Engineering an Antibody Fv Against an Acyl Carrier Protein

The starting design is an antibody Fv that sits across the loops and short helices of an acyl carrier protein from an unclassified Roseateles bacterium. All structures and effects on binding described here are computed estimates, untested by experiment.

Target sequence: MTETSSTLREILAEAMGINTSGFGAHTLLLGVVPELDSMSVMEVVMALEQRFEIDLADDELDASVFVSFGSLERYLLRRLQMGNKAALA

Starting design: VH: EVKLVESGGGLVQPGGSRKLSCAASGFTDSGPPMAWVRQAPGKGPEWVAFINDGGNQIYYADTVTGRFTISRENAKNTLYLEMSSLRSEDTAMYYCARFSDDDETAGALDYWGQGTSVTVSS VL: DVVMTQTPLSLPVSLGDQASISCRSSQSLSEFFSTTLLHWYLQKPGQSPKLLIYKVSNRASGVPDRFSGSGSGTDFTLKISRVEAEDLGVYFCSQNVYLPFTFGGGTKLEIK

Co-folded model of the target and the binder:
């Protein structure tokens, strides 16, 4: 979890306007970090799509994705793998 | 199997102090965030405090801020709640609980201890 | 603070009846998400609460399929299709979307 994790921290820092360099797997987000609101969630989703060149359909974004940095990171990794499998098929 | 056991409750006079402990077992390592939740007789539960694995994210309810301190000792798998300046409205059953951050039950309190009773009365 | 309001406060039933418990939040919990952090707990007499339903509609491990949850926005429902004796106790909803995280006041399921 090196380059993906670092890029995700940058995305979160920009969307929320905070320092995220210390974020790890158990860092809590939704409901705990006040700067993560409905607007910044949308900014994070758009930045994920842009920076990782993926299409994040609305039908799979549930609130549990944003409970922690770890949950968001795992979601991103799963979506990157889904894109790869679809492209190879 | 995750198991949480609270201790340290009892009868205390107003203005007094108590330190609650929660012994956790069945965790492999530091694990997910932990919480103290209290329930006054006949009432719904109330979040008192929570702390993440590193101790760098801590929350206190407004009703206890400045009087209670949550801490954890990961080497011992133990969670603490230091309570001072106790008031009658702090009378409750105090539960230790795991605040899940895994993919499935994220955001839920998926394991609760049996509770330890604190009664603040003169 | 997000206030979680449960109705009814007491729900007397006969064994085998269907039961329905309402939980309403003072503000929407699911505006931008397909599923939100609305959970249900059961506290049986003399026990601590235990997770029953997580994320609106998902049964926790070991929870029978007669329990179902539904809802969105501000209105959520817990349904028991056929009440059994082990279902008796107090049911609490909770939200974990906005700090402070809050619980409902409870609904006591009891035998008529």
């Amino acid at each position: 979890m090196t380059e993906t994790s670092s890029t995700l921290r940058e995305i979160l820092a920009e969307a929320m306007g905070i320092n995220t360099s210390g974020f790890g797997a158990h860092t809590l987000l939704l409901g705990v970090v006040p700067e993560l609101d409905s607007m910044s969630v949308m900014e994070v989703v758009m930045a994920l799509e842009q920076r990782f060149e993926i299409d994040l359909a609305d039908d799979e974004l549930d609130a549990s994705v944003f409970v922690s940095f770890g949950s968001l990171e795992r979601y991103l990794l799963r979506r990157l793998q889904m894109g790869n499998k679809a492209a190879l098929a | 199997e995750v198991k949480l056991v609270e201790s340290g409750g009892g009868l205390v006079q107003p203005g007094g102090s108590r330190k609650l402990s929660c012994a956790a077992s069945g965790f492999t390592d530091s694990g997910p965030p932990m919480a103290w939740v209290r329930q006054a007789p006949g009432k719904g539960p109330e979040w008192v405090a929570f702390i993440n694995d590193g101790g760098n994210q801590i929350y206190y309810a407004d009703t206890v801020t400045g009087r209670f301190t949550i801490s954890r000792e990961n080497a011992k798998n133990t969670l603490y709640l230091e309570m001072s300046s106790l008031r009658s409205e702090d009378t409750a059953m105090y539960y230790c609980a795991r605040f899940s951050d895994d993919d499935e039950t994220a955001g839920a309190l998926d394991y609760w201890g049996q509770g330890t009773s604190v009664t603040v009365s003169s | 603070d997000v206030v979680m309001t449960q109705t009814p406060l007491s729900l007397p039933v006969s064994l085998g009846d269907q039961a329905s418990i309402s939980c309403r939040s003072s503000q929407s919990l699911s505006e931008f998400f397909s599923t939100t952090l609305l959970h249900w707990y059961l506290q049986k007499p003399g026990q601590s609460p235990k997770l029953l339903i997580y994320k609106v509609s998902n049964r926790a491990s070991g929870v029978p399929d007669r329990f179902s949850g539904s809802g969105s926005g501000t209105d959520f429902t817990l349904k028991i299709s056929r009440v059994e004796a082990e279902d008796l106790g107090v049911y609490f909803c909770s939200q974990n979307v906005y700090l402070p995280f809050t619980f409902g006041g409870g609904t006591k399921l009891e035998i008529k």

Residues are numbered sequentially along each chain, without an antibody numbering scheme. Heavy-chain P33, F50, Q57 and F99 gather around target L28, while heavy-chain D103 forms salt bridges with target R74 and R78. Light-chain F33 lies against a largely hydrophobic patch that includes target L30, V41, L61 and F66. Light-chain S34 and T35 hydrogen-bond to the backbone of target L61 and A63, and light-chain K55 pairs with target D62. Each trial modifies the parent sequence, the best design so far, and is compared with it.

Trial 1 swaps in heavy-chain F99Y plus light-chain F32L+F33Y, and the Fv ends up a far weaker predicted binder. No reliable bound arrangement emerges. The tyrosines add hydroxyl groups where phenylalanines met target L28 and the hydrophobic patch, and leucine replaces a ring beside target S38. Burying unpaired hydroxyls may be costly, but the three substitutions cannot be separated.

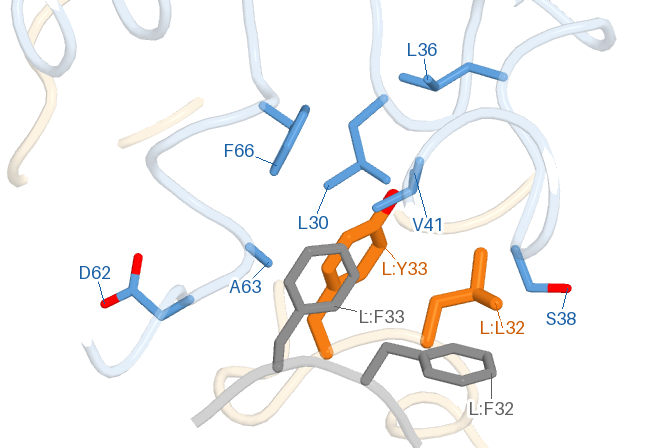
Light-chain F32L+F33Y near target S38, V41 and F66, with old side chains gray, new ones orange and target residues blue. In every panel, a dashed line is a polar contact in that particular model; a bond that most other predictions lack is treated as absent in the text.

In trial 2, heavy-chain D53F plus light-chain L37W greatly destabilizes the modeled complex, leaving its geometry uncertain. In the parent sequence, the aspartate touches target H26 and the leucine fits against target A63, S64 and V67. Both replacements are bulky aromatics, so crowding at either site is plausible.

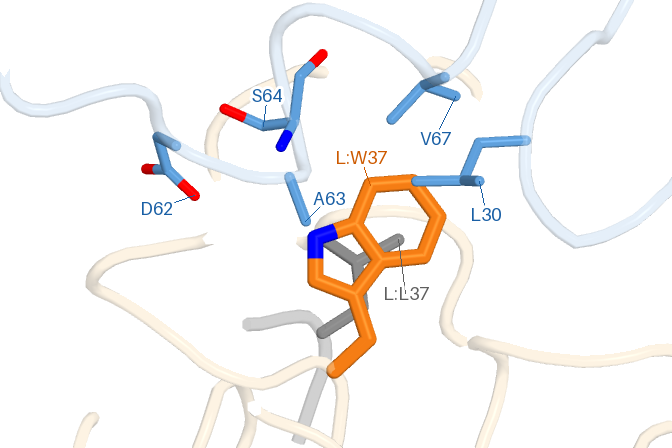
Light-chain L37W beside target A63, S64 and V67.

Following heavy-chain D101S plus light-chain S34R in trial 3, the complex is predicted to be less stable. The arginine makes a salt bridge with target E60 but gives up the hydrogen bonds to the backbone of target L61. The shorter heavy-chain S101 loses the bonds to target H26 and R74, and heavy-chain Q57 lets go of target T27 and L28. The new charge pair apparently cannot repay these losses.

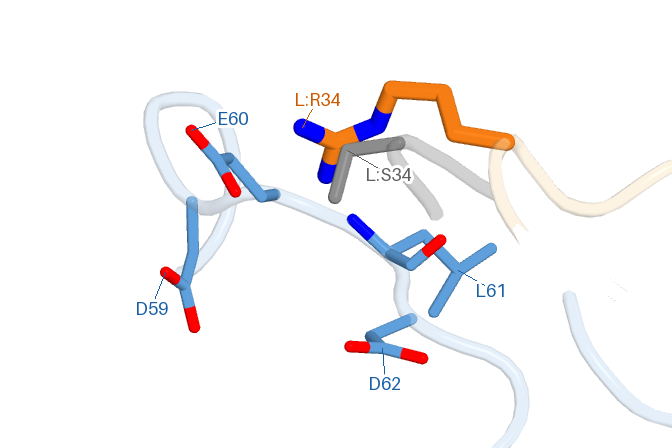
Light-chain S34R beside target E60 and L61.

Predicted affinity after light-chain F33R+L99A, in trial 4, stands about level with that of the parent sequence, which is retained. The arginine leaves the hydrophobic patch and hydrogen-bonds to the backbone of target L56 and A57. The alanine keeps contact with target G31 and adds V32 and P34. These gains may offset the missing ring.

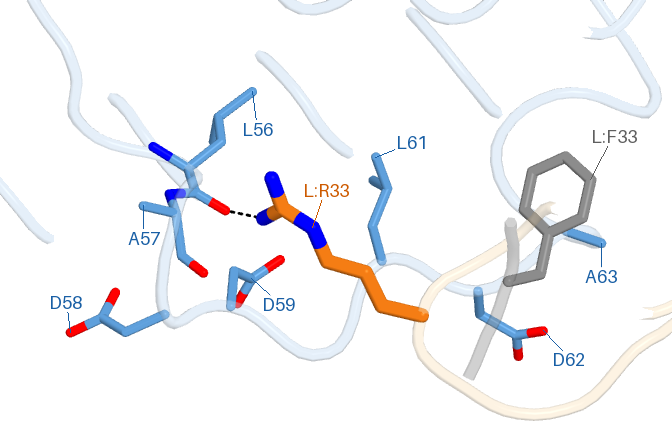
Light-chain F33R with target L56, A57 and L61.

In the heavy-chain P33F+F99L variant of trial 5, predicted recognition of the target is improved. The proline touched only target L28, whereas the phenylalanine also reaches target H26 and S68. The leucine preserves its position's contact with target L28. Heavy-chain N52 and D53 now hydrogen-bond to target H26, replacing the bond from heavy-chain D101. A larger residue paired with a smaller one may fill this region more closely. Both substitutions enter the parent sequence.

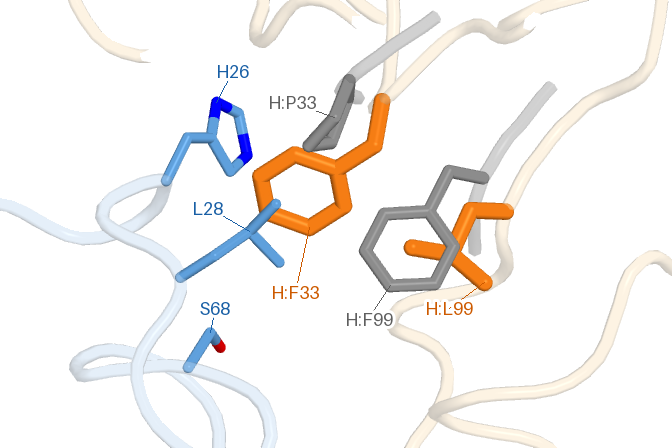
Heavy-chain P33F+F99L around target H26, L28 and S68.

With heavy-chain E104D+A106P swapped in for trial 6, the Fv becomes a weaker predicted binder. Neither acidic residue touches the target consistently. The proline meets target S64 in place of V67, and heavy-chain F33 loses target S68. Proline restricts the backbone and may distort this loop.

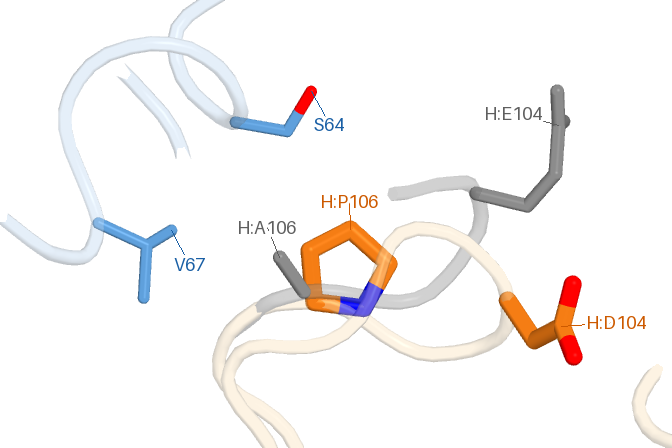
Heavy-chain E104D+A106P with target S64 and V67.

The computed outcome of light-chain F32M+F33I+L37E, in trial 7, is a severely destabilized complex with no dependable pose. The substitutions remove the rings that cover target V41, M42 and F66, and put a charge where leucine met target A63 and V67. A carboxylate seems poorly suited to that nonpolar surface, although it need not be the only cause.

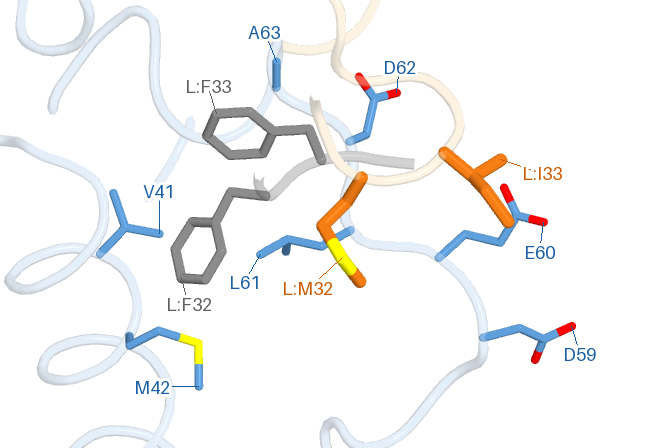
Light-chain F32M+F33I, overlaid on the parent sequence's pose, near target V41, M42 and L61.

Following heavy-chain F33L plus light-chain V97L in trial 8, the modeled complex is less stable. Light-chain L97 reaches target L30, which the valine only grazed. Heavy-chain L33, however, keeps only target L28, and the hydrogen bonds from heavy-chain N52 and D53 to target H26 disappear. The ring may help organize those neighbors.

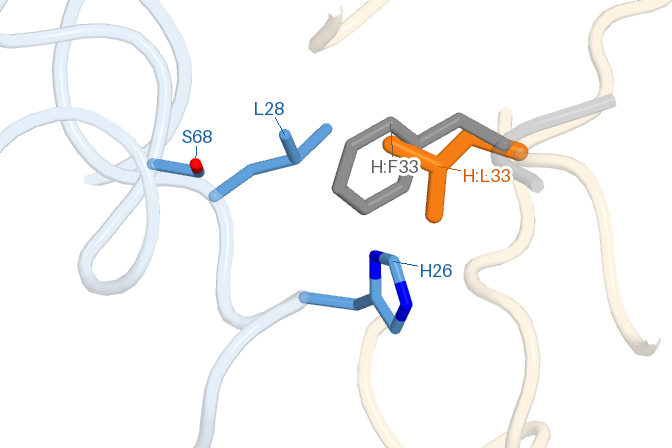
Heavy-chain F33L near target H26, L28 and S68.

Trial 9 introduces light-chain F32I+V97M, and predicted affinity rises above that of the parent sequence. The isoleucine keeps target S38, V41 and M42 and also touches L61. The long, flexible methionine reaches target L30. Together they appear to cover more of the hydrophobic patch while the heavy chain keeps its hold on target H26. Both are carried forward.

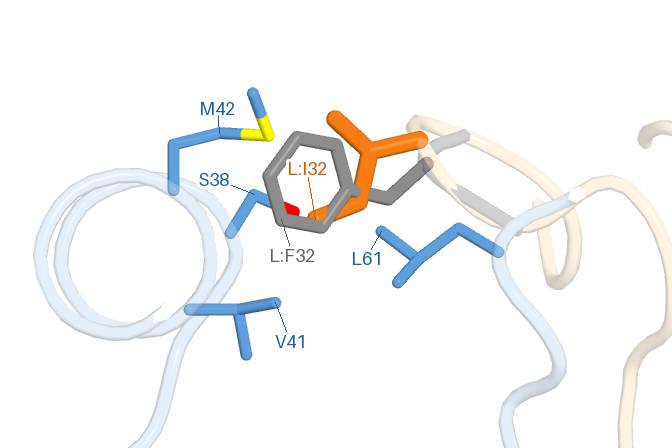
Light-chain F32I against target S38, V41, M42 and L61.

In trial 10, the variant with heavy-chain F33V plus light-chain S34K+Y98H is predicted to recognize the target about as well as the parent sequence, and is not adopted. Valine, like leucine before it, keeps only target L28, and the same neighboring bonds to target H26 are lost. The lysine forms a salt bridge with target E60 while retaining a backbone bond to target L61, which may compensate. The histidine, like the tyrosine, only brushes target G31.

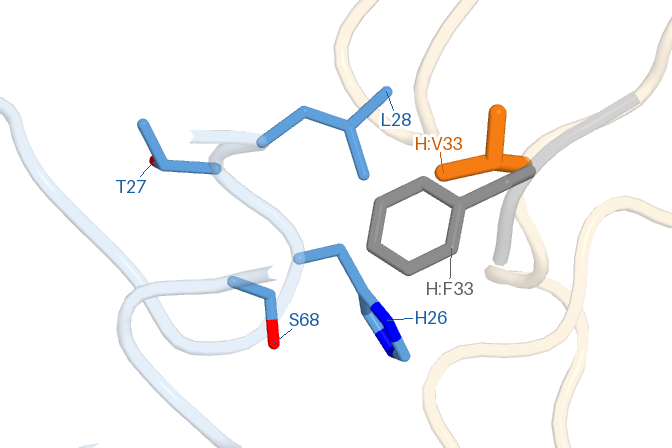
Heavy-chain F33V near target H26, L28 and S68.

Swapping in heavy-chain D101V plus light-chain E31Q for trial 11 gives a much weaker predicted binder. Valine keeps the backbone bond to target R74, but cannot reproduce the aspartate's salt bridge to it or its hydrogen bond to target S68. The glutamine loses the glutamate's hydrogen bond to target S38. Polar contacts thus vanish on both chains, and either loss could matter.

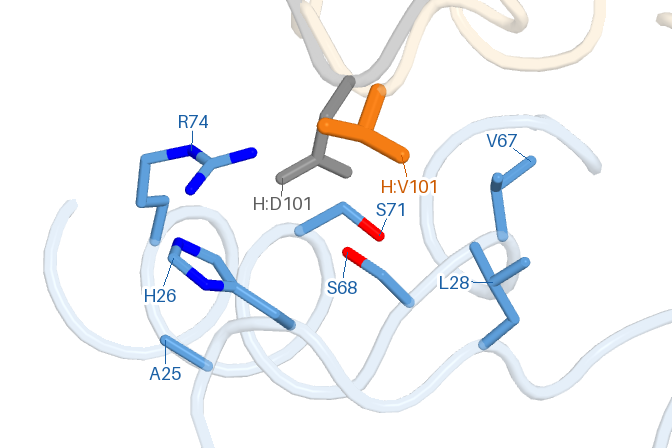
Heavy-chain D101V near target H26, S68 and R74.

In trial 12, heavy-chain F33M plus light-chain S34R+L37P strongly destabilizes the predicted complex, and no pose can be trusted. The substitutions remove the ring beside target H26, the serine bonded to target L61 and the leucine against target A63. Proline may also bend the light-chain loop. Every variant that replaces light-chain L37 has fared badly, though each carries other changes.

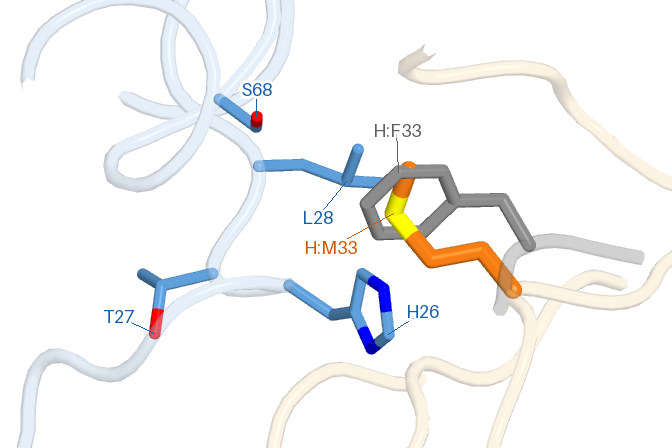
Heavy-chain F33M with target H26, L28 and S68.

Following heavy-chain D101Y plus light-chain T36V+Y98H in trial 13, the complex is predicted to be more stable. The tyrosine gives up the salt bridge but still hydrogen-bonds to target R74, and spreads across target A25, H26 and G70. An aromatic ring with a hydroxyl suits such a mixed surface. Both light-chain positions remain marginal to the interface, although light-chain T35 gains a backbone bond to target L61. All three substitutions join the parent sequence.

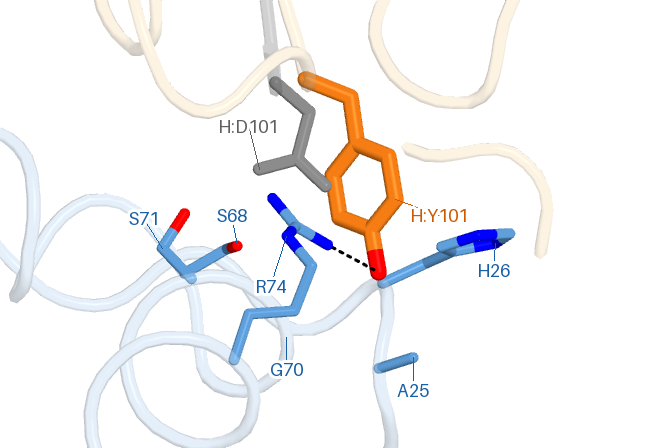
Heavy-chain D101Y among target A25, H26, G70 and R74.

Predicted affinity after heavy-chain Y101D plus light-chain S34K, in trial 14, is roughly level with that of the parent sequence, which stays in place. The aspartate trades the ring's broad contact for its former bonds to target S68 and R74. The lysine rests against target E60 without a salt bridge. This result cautions against crediting the previous gain to tyrosine alone.

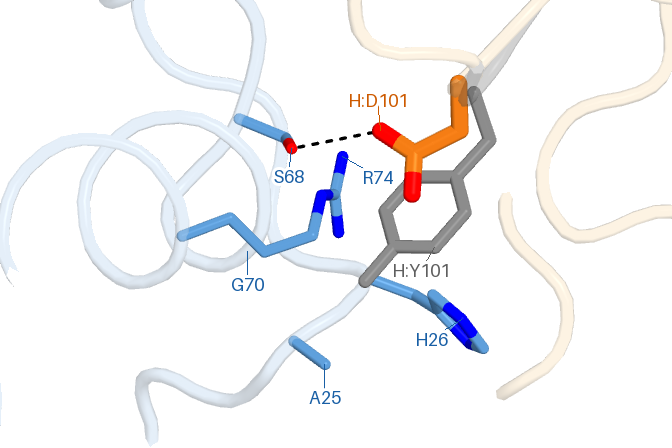
Heavy-chain Y101D near target H26, S68 and R74.

In trial 15, the variant with heavy-chain Y101D+A106V plus light-chain S34K shows essentially equal predicted recognition and is set aside. The aspartate again pairs with target R74, and the lysine touches target E60. Valine keeps the alanine's contact with target V67 and adds S64, so a slightly larger side chain seems to fit without clear benefit.

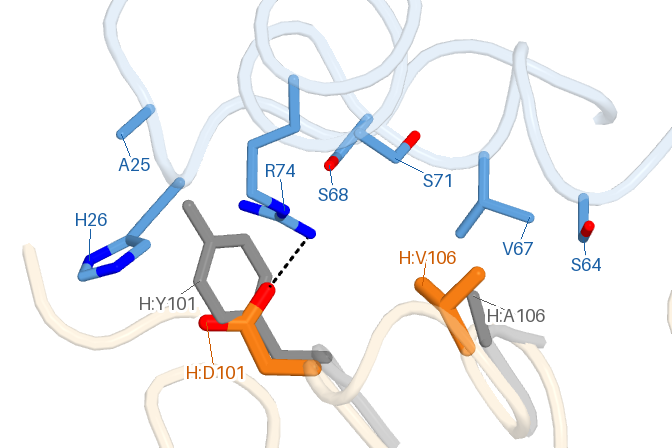
Heavy-chain Y101D+A106V with target S64, V67 and R74.

Trial 16 swaps in heavy-chain Y101D plus light-chain N96G, and the Fv is predicted to bind much like the parent sequence, which is kept. Neither the asparagine nor the glycine makes steady contact with the target. The aspartate again bonds to target S68 and R74, suggesting that charge pairing and aromatic contact are comparable solutions here.

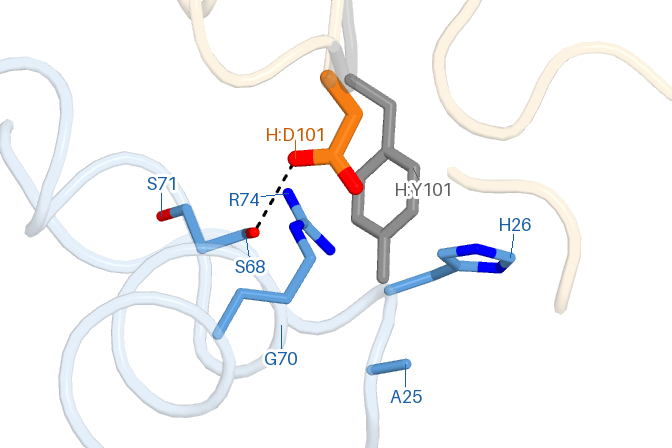
Heavy-chain Y101D with target A25, S68 and R74.

The best design is the one from trial 13, carrying heavy-chain P33F+F99L+D101Y and light-chain F32I+T36V+V97M+Y98H. Its interface is modeled with confidence, and its predicted binding is far better than that of the starting design.

Final design: VH: EVKLVESGGGLVQPGGSRKLSCAASGFTDSGPFMAWVRQAPGKGPEWVAFINDGGNQIYYADTVTGRFTISRENAKNTLYLEMSSLRSEDTAMYYCARLSYDDETAGALDYWGQGTSVTVSS VL: DVVMTQTPLSLPVSLGDQASISCRSSQSLSEIFSTVLLHWYLQKPGQSPKLLIYKVSNRASGVPDRFSGSGSGTDFTLKISRVEAEDLGVYFCSQNMHLPFTFGGGTKLEIK

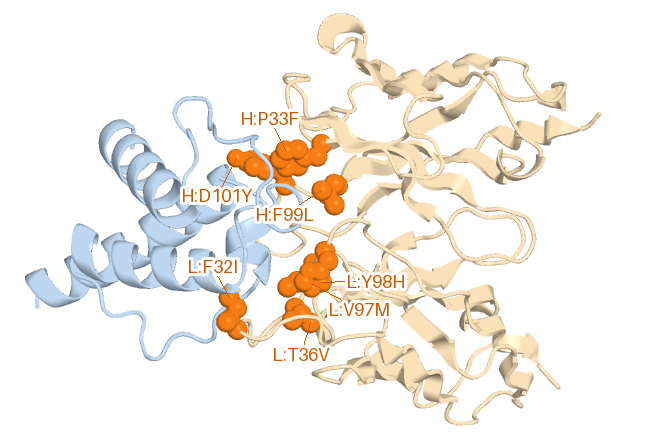
The final complex, with the target pale blue, the binder pale orange and side chains that differ from the start as orange spheres.

The predictions favor a binder that holds two hydrophobic sites and secures them with polar contacts. Around target H26 and L28, they favor heavy-chain F33 paired with L99, supported by F50 and by hydrogen bonds from N52, D53 and Q57. Target R74 is best met by a side chain that can bond to it, tyrosine or aspartate at heavy-chain 101, with heavy-chain D103 pairing with target R74 and R78. Across target L30, V41, M42 and F66, the preferred set is nonpolar light-chain I32, F33 and M97, although arginine at 33 is tolerated alongside light-chain L99A. Light-chain S34 and T35 supply backbone bonds to target L61 and A63, and light-chain K55 answers the charge of target D62.

Since every trial combines substitutions, the warnings are provisional. The predictions disfavor variants with a bulky, charged or proline residue in place of light-chain L37, arginine at light-chain 34, serine or valine at heavy-chain 101, or proline at heavy-chain 106.